Student: The target is a MerR family transcriptional regulator from Flavobacteriaceae, with this sequence: MDTQLIHLNDFCTSYEIEITFITELYNYDIIELKRVDDHQFIPLEELPKVEKMVRLHQDLNINIEGLEAVHQLLERNSAMQEELRLLKQKLNRLDAI

The starting design is an 81-residue minibinder: SVSDVLNLEAFEAALKALQGKDPEAQKEFVQAFILRIVLAYFEARDEGDPAEVEEVKEIFRQAAELAERYAGMDVGSLAPQ

What is the site like?

Tutor: It offers hydrophobic residues such as Leu56, Leu60 and Leu73, charged Lys52, Arg55 and Asp59, and a loop from Asn61 to Asn63. All structures and outcomes here are computed predictions, not measurements.

Student: The first round changes binder phenylalanine 42, which rests against target Lys52 and Leu56, to aspartate. Is that neutral for binding?

Tutor: No, it's predicted to be beneficial. Asp42 gives up Leu56 but forms a salt bridge with Lys52, which probably compensates. This becomes the template, the best design so far, on which further mutations are made.

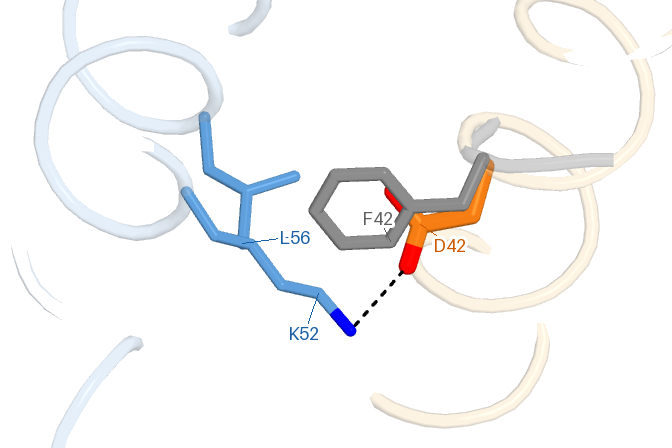
Phenylalanine 42 to aspartate near target Lys52 and Leu56, with the old side chain gray, the new orange and target residues blue. Here and below, any dashes link polar atoms that lie close in one sampled model; the discussion ignores those that don't recur across predictions.

Student: Suppose we have glutamine 31 to phenylalanine, phenylalanine 60 to tyrosine, aspartate 74 to alanine and alanine 79 to asparagine. The originals contact, respectively, target Ala69, Leu60 and Ile62, Asn63, and faintly Asn61. Would the binder be poorer?

Tutor: Yes, far poorer in the prediction, so the template stays. Both new rings retain the old partners, but Ala74 loses a side-chain hydrogen bond to Asn63, and Asn79 finds no lasting contact. The missing bond may matter, though no mutation is isolated.

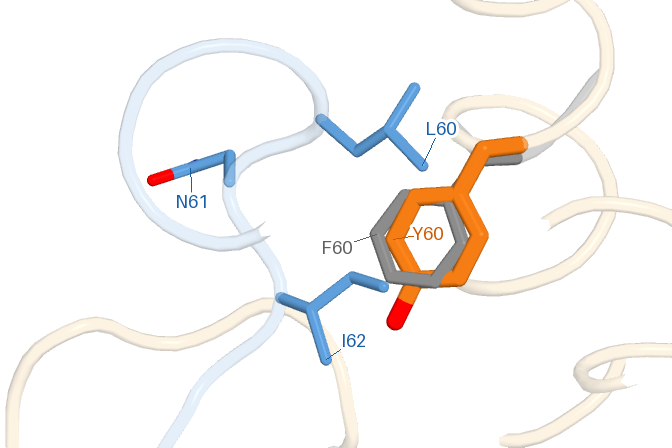
Phenylalanine 60 to tyrosine beside target Leu60, Asn61 and Ile62.

Student: Binder Val38 meets target Leu56 and Val70, while Asp74 bonds to target Asn63. Might valine 38 to tyrosine with aspartate 74 to tyrosine bind more poorly?

Tutor: Yes, much poorer binding is expected. The binder can't be placed reliably, so its new contacts are unknown. Tyrosine may simply be too large for valine's space.

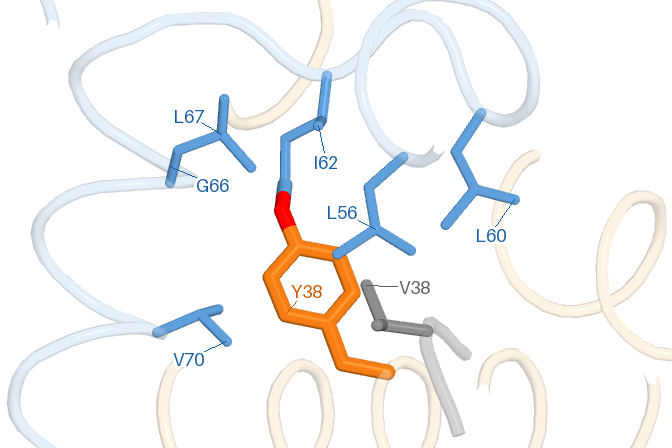
Valine 38 to tyrosine among target residues including Leu56, Leu60 and Val70.

Student: Next come aspartate 42 to glutamate, arginine 45 to alanine, phenylalanine 60 to tyrosine and valine 75 to threonine. Asp42 and Arg45 form salt bridges with target Lys52 and Asp59, Phe60 covers Leu60 and Ile62, and Val75 meets Asn63 and Gly66. Does this undermine what the template does well?

Tutor: Yes, it undermines predicted binding. The binder shifts, and Glu42 pairs with target Arg55. Tyr60 keeps its partners, but Ala45 loses the bridge and Thr75 the backbone bond to Asn63. Either loss could contribute.

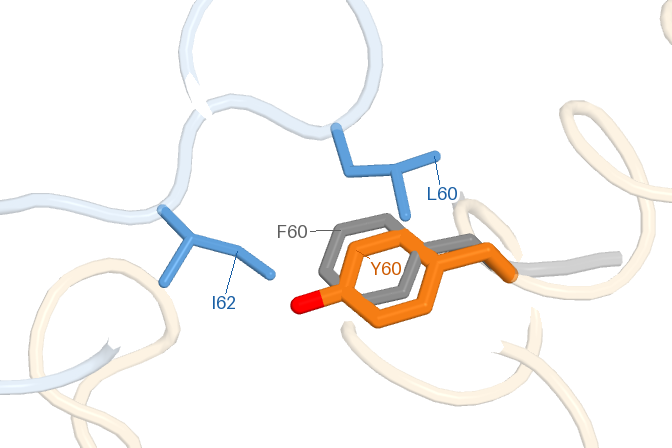
Phenylalanine 60 to tyrosine near target Leu60 and Ile62, with the old binder overlaid on the new pose.

Student: Binder Ser77 makes a backbone hydrogen bond with target Asn61. Would serine 77 to tyrosine hurt how the binder sticks?

Tutor: Yes, it's predicted to hurt. The bond disappears, and Tyr77 only grazes target Asn61 and Asn63. A bulky ring perhaps fits poorly where the two loops meet.

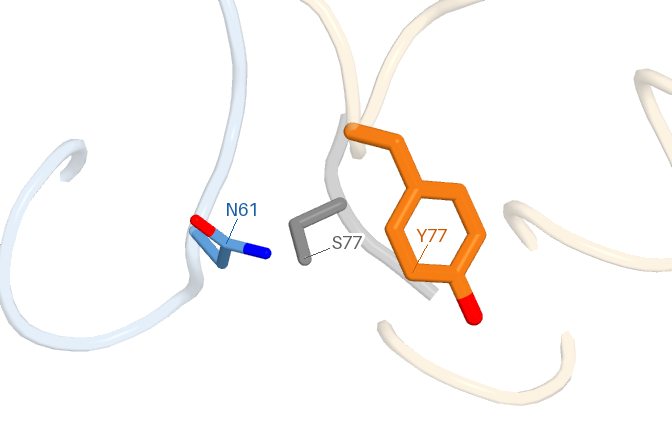
Serine 77 to tyrosine beside target Asn61.

Student: Lys57, on the binder's third helix, lies against target Asp59 and Leu60. Would lysine 57 to histidine help or hurt?

Tutor: Hurt, according to the prediction. His57 keeps Leu60 and hydrogen-bonds to target Asn61, but leaves Asp59. A long, positive lysine probably suits that acidic neighbour better than a shorter, mostly neutral ring.

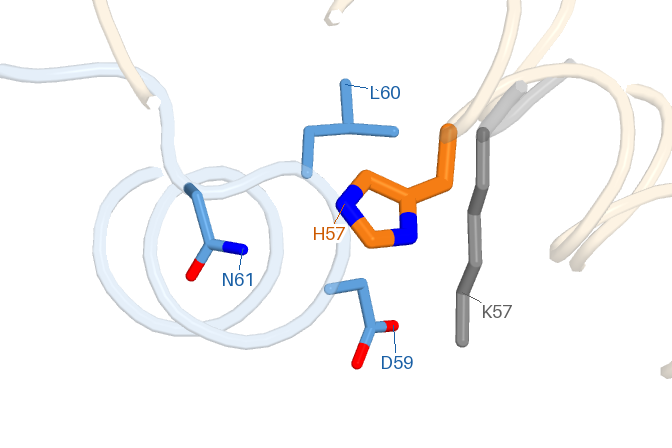
Lysine 57 to histidine near target Asp59, Leu60 and Asn61.

Student: Binder Arg45 pairs with target Asp59 but also touches the similarly charged Arg55. Is arginine 45 to threonine a neutral change?

Tutor: No, it's predicted to be detrimental. Thr45 merely brushes Arg55, and the binder shifts, losing contacts with target Ala69 and Val70. In this template, losing the salt bridge seems to outweigh relieving the repulsion.

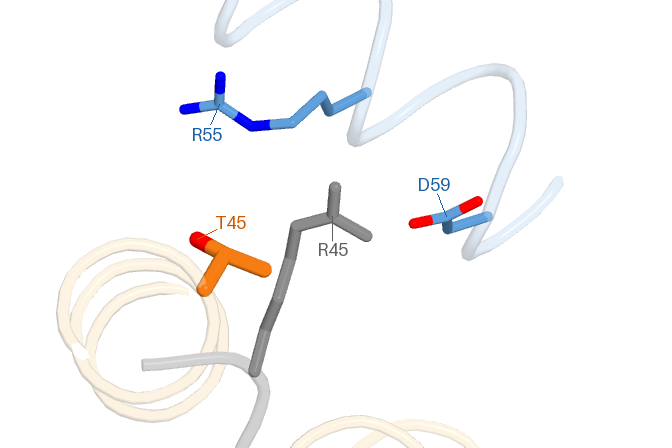
Arginine 45 to threonine beside target Arg55 and Asp59.

Student: Suppose alanine 32 to glycine comes with aspartate 42 to phenylalanine. Ala32 hardly reaches target Leu73, and Asp42 has its bridge to Lys52. Would that make a poorer binder?

Tutor: No, a better one is predicted, and it becomes the template. Phe42 again covers Lys52 and Leu56, while Gly32 has no stable contact. The binder resettles, with Leu35 reaching target Asn77 and Gly76 bonding to the backbone of target Asn63. Only Gly32 distinguishes this from the starting design, so glycine apparently permits a better fit indirectly.

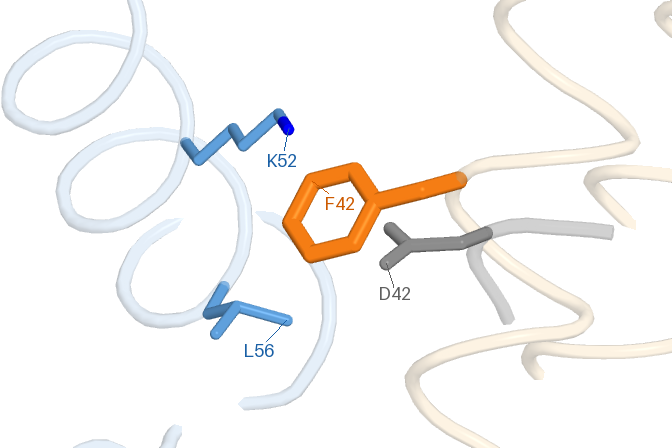
Aspartate 42 to phenylalanine near target Lys52 and Leu56.

Student: Now take glutamine 31 to histidine, leucine 39 to glutamate, phenylalanine 42 to tyrosine and phenylalanine 60 to asparagine. Gln31 currently touches target Leu73, Leu39 skims Leu74 and Asn77, Phe42 covers Lys52 and Leu56, and Phe60 covers Leu60 and Ile62. Might this variant bind more poorly?

Tutor: Yes, far poorer binding is expected. The binder moves, His31 meets target Ala69, and Glu39 has no regular partner. Tyr42 adds a bond to the Lys52 backbone and Asn60 one to the Leu60 backbone, but Asn60 loses Ile62. Putting polar groups beside hydrophobic target residues plausibly costs more than those bonds return.

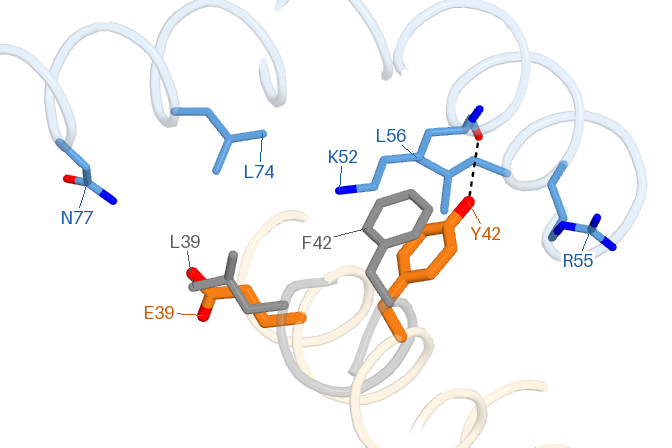
Phenylalanine 42 to tyrosine and leucine 39 to glutamate, with target Lys52, Arg55, Leu56, Leu74 and Asn77.

Student: With binder Gln31 on target Leu73 and Gly76 bonded to Asn63, does glutamine 31 to glutamate plus glycine 76 to phenylalanine undermine the template?

Tutor: No, predicted binding keeps pace, and the template is unchanged. Both contacts survive, and Phe76 adds packing against target Asn61, while binder Leu78 leaves target Gly66. Gains and losses may cancel.

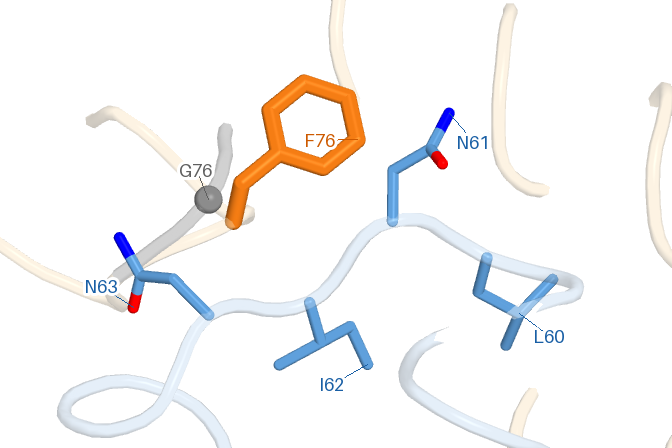
Glycine 76 to phenylalanine along target Leu60, Asn61, Ile62 and Asn63.

Student: Would arginine 45 to tyrosine with leucine 78 to isoleucine hurt how the binder sticks? Arg45 still meets target Arg55 and Asp59, and Leu78 rests on target Gly66.

Tutor: Yes, it's predicted to hurt. Tyr45 hydrogen-bonds to Arg55 but cannot form the salt bridge, and Ile78 loses its hold on the target. Binder Tyr41 also leaves Arg55, so the cost could come from several places.

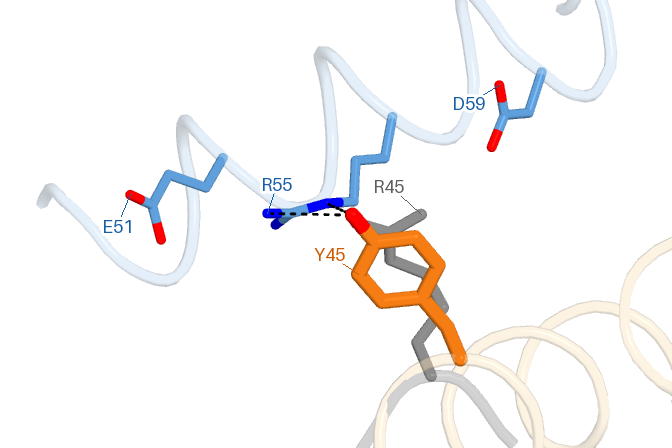
Arginine 45 to tyrosine near target Glu51, Arg55 and Asp59.

Student: What about arginine 45 to glutamate with serine 77 to glutamine? Arg45 has those same partners, and Ser77 now lightly contacts target Asn63, Glu65, Gly66 and Ala69. Would they help or hurt?

Tutor: Hurt, as modelled. Glu45 bridges to target Arg55 but sits near the negative Asp59, and Gln77 only brushes Ile62 and Asn63. With opposite target charges side by side, either charge at 45 probably meets some repulsion.

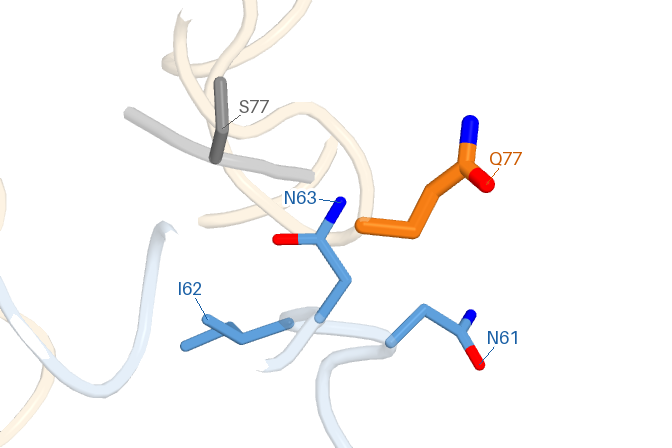
Serine 77 to glutamine near target Asn61, Ile62 and Asn63, with the old binder overlaid on the new pose.

Student: Another round has leucine 35 to tryptophan, lysine 57 to tyrosine, phenylalanine 60 to leucine and glycine 76 to threonine. Leu35 lies on target Leu73, Leu74 and Asn77, Lys57 on Asp59 and Leu60, and Phe60 on Leu60 and Ile62, while Gly76 bonds to Asn63. Is that neutral?

Tutor: No, it's predicted to be strongly detrimental. No dependable arrangement emerges, so contacts can't explain it. Tryptophan might crowd the target helix, but any of the four could be responsible.

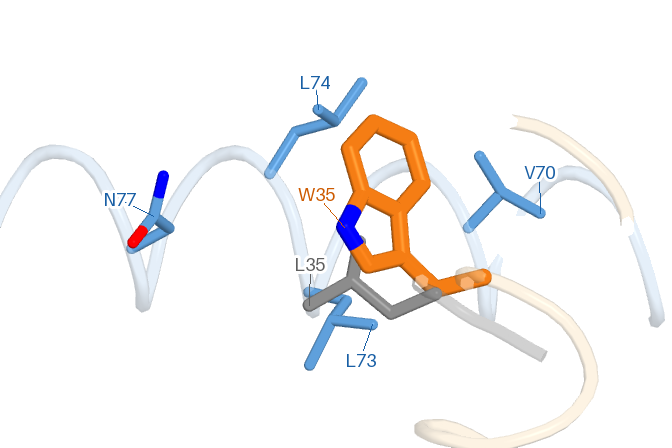
Leucine 35 to tryptophan near target Val70, Leu73, Leu74 and Asn77.

Student: Suppose we have glutamine 31 to glutamate, isoleucine 34 to valine, arginine 45 to threonine and glycine 76 to phenylalanine. Ile34 has no persistent target contact, while the others meet Leu73, Arg55 and Asp59, and Asn63, respectively. Would the binder become poorer?

Tutor: No, it's predicted to be better, and all four enter the template. Glu31 keeps Leu73, Val34 stays off the target, and Thr45 grazes Arg55. Phe76 keeps the backbone bond and packs against target Asn61. Binder Val38 and Phe42 gain target Val70 and Leu74, respectively. Since the mutations at 31 and 76 are neutral as a pair, Val34, Thr45 or both seem to make the difference. Thr45 alone hurts in an earlier template, so context may matter.

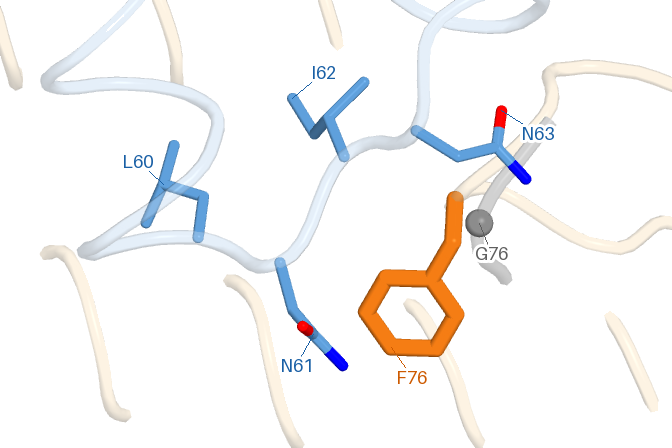
Glycine 76 to phenylalanine beside target Leu60, Asn61, Ile62 and Asn63.

Student: Binder Leu78 now rests on target Ala69. Might leucine 78 to valine bind more poorly?

Tutor: Yes, much poorer binding is expected. Val78 contacts target Asn61 instead, and binder Phe76 loses both its Asn61 packing and its Asn63 bond. Leucine's longer reach probably holds this loop in position.

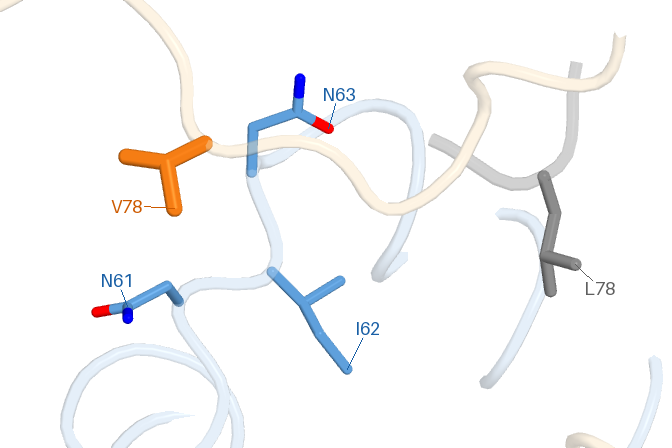
Leucine 78 to valine near target Asn61, Ile62 and Asn63, with the old binder overlaid on the new pose.

Student: Consider glutamate 31 to methionine, tyrosine 41 to aspartate, phenylalanine 42 to glutamate and phenylalanine 76 to leucine. Tyr41 spans target Arg55, Leu56, Asp59 and Leu60, hydrogen-bonding to Asp59. Glu31 touches Leu73, Phe42 covers Lys52, Leu56 and Leu74, and Phe76 holds Asn61 and Asn63. Do these mutations undermine the template?

Tutor: Yes, severely in the prediction. Met31 and Leu76 keep the old contacts. Asp41 and Glu42 form salt bridges with target Arg55 and Lys52, but abandon the leucines, and Asp41 lies near the negative Asp59. Losing both rings' packing is the likely cost, especially at 41, since an acid at 42 alone is favorable in the first round.

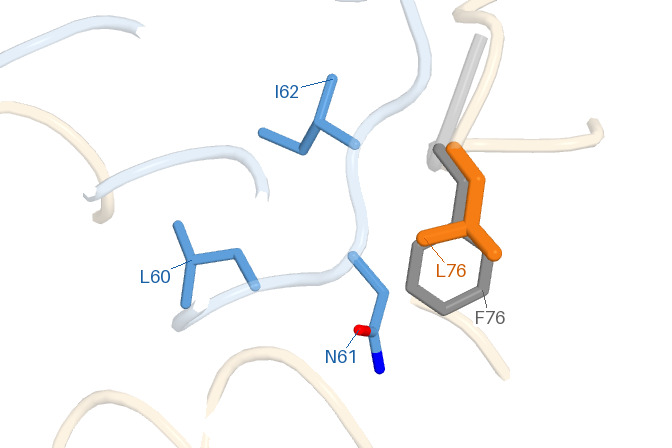
Phenylalanine 76 to leucine near target Leu60, Asn61 and Ile62.

Student: Which design is best overall?

Tutor: The template from round fourteen, predicted to bind far better than the start. It carries Glu31, Gly32, Val34, Thr45 and Phe76: SVSDVLNLEAFEAALKALQGKDPEAQKEFVEGFVLRIVLAYFEATDEGDPAEVEEVKEIFRQAAELAERYAGMDVFSLAPQ

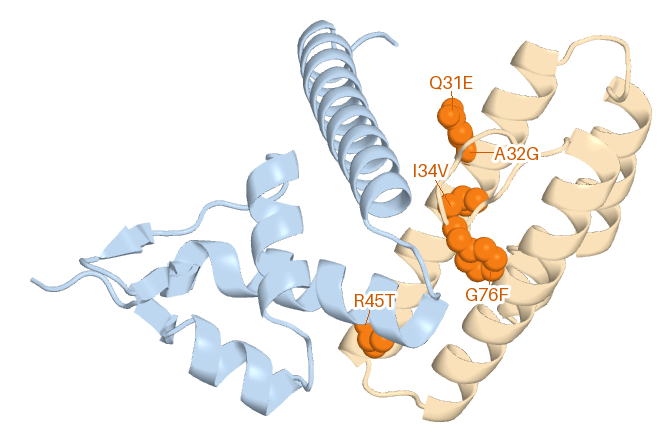
The final complex, with the target pale blue, the binder pale orange and side chains that differ from the start as orange spheres.

Student: So what does this target want from a binder?

Tutor: The predictions favor a hydrophobic face on the binder's second helix: aliphatic Leu35 and Val38 and aromatic Tyr41 and Phe42, covering the target's leucines and Val70, with Tyr41 also bonding to target Asp59. Tiny glycine suits 32, while the preference at 45 seems to depend on context. On the third helix, they favor a long, positive Lys57 beside target Asp59, and Phe60 against target Leu60 and Ile62.

In the binder's loop, they favor a backbone bond from 76 to target Asn63, supported by leucine at 78. They disfavor shortening that leucine and, judging from combined mutations, putting large rings at 35 or 38 or trading broad hydrophobic packing at 41 and 60 for isolated polar bonds.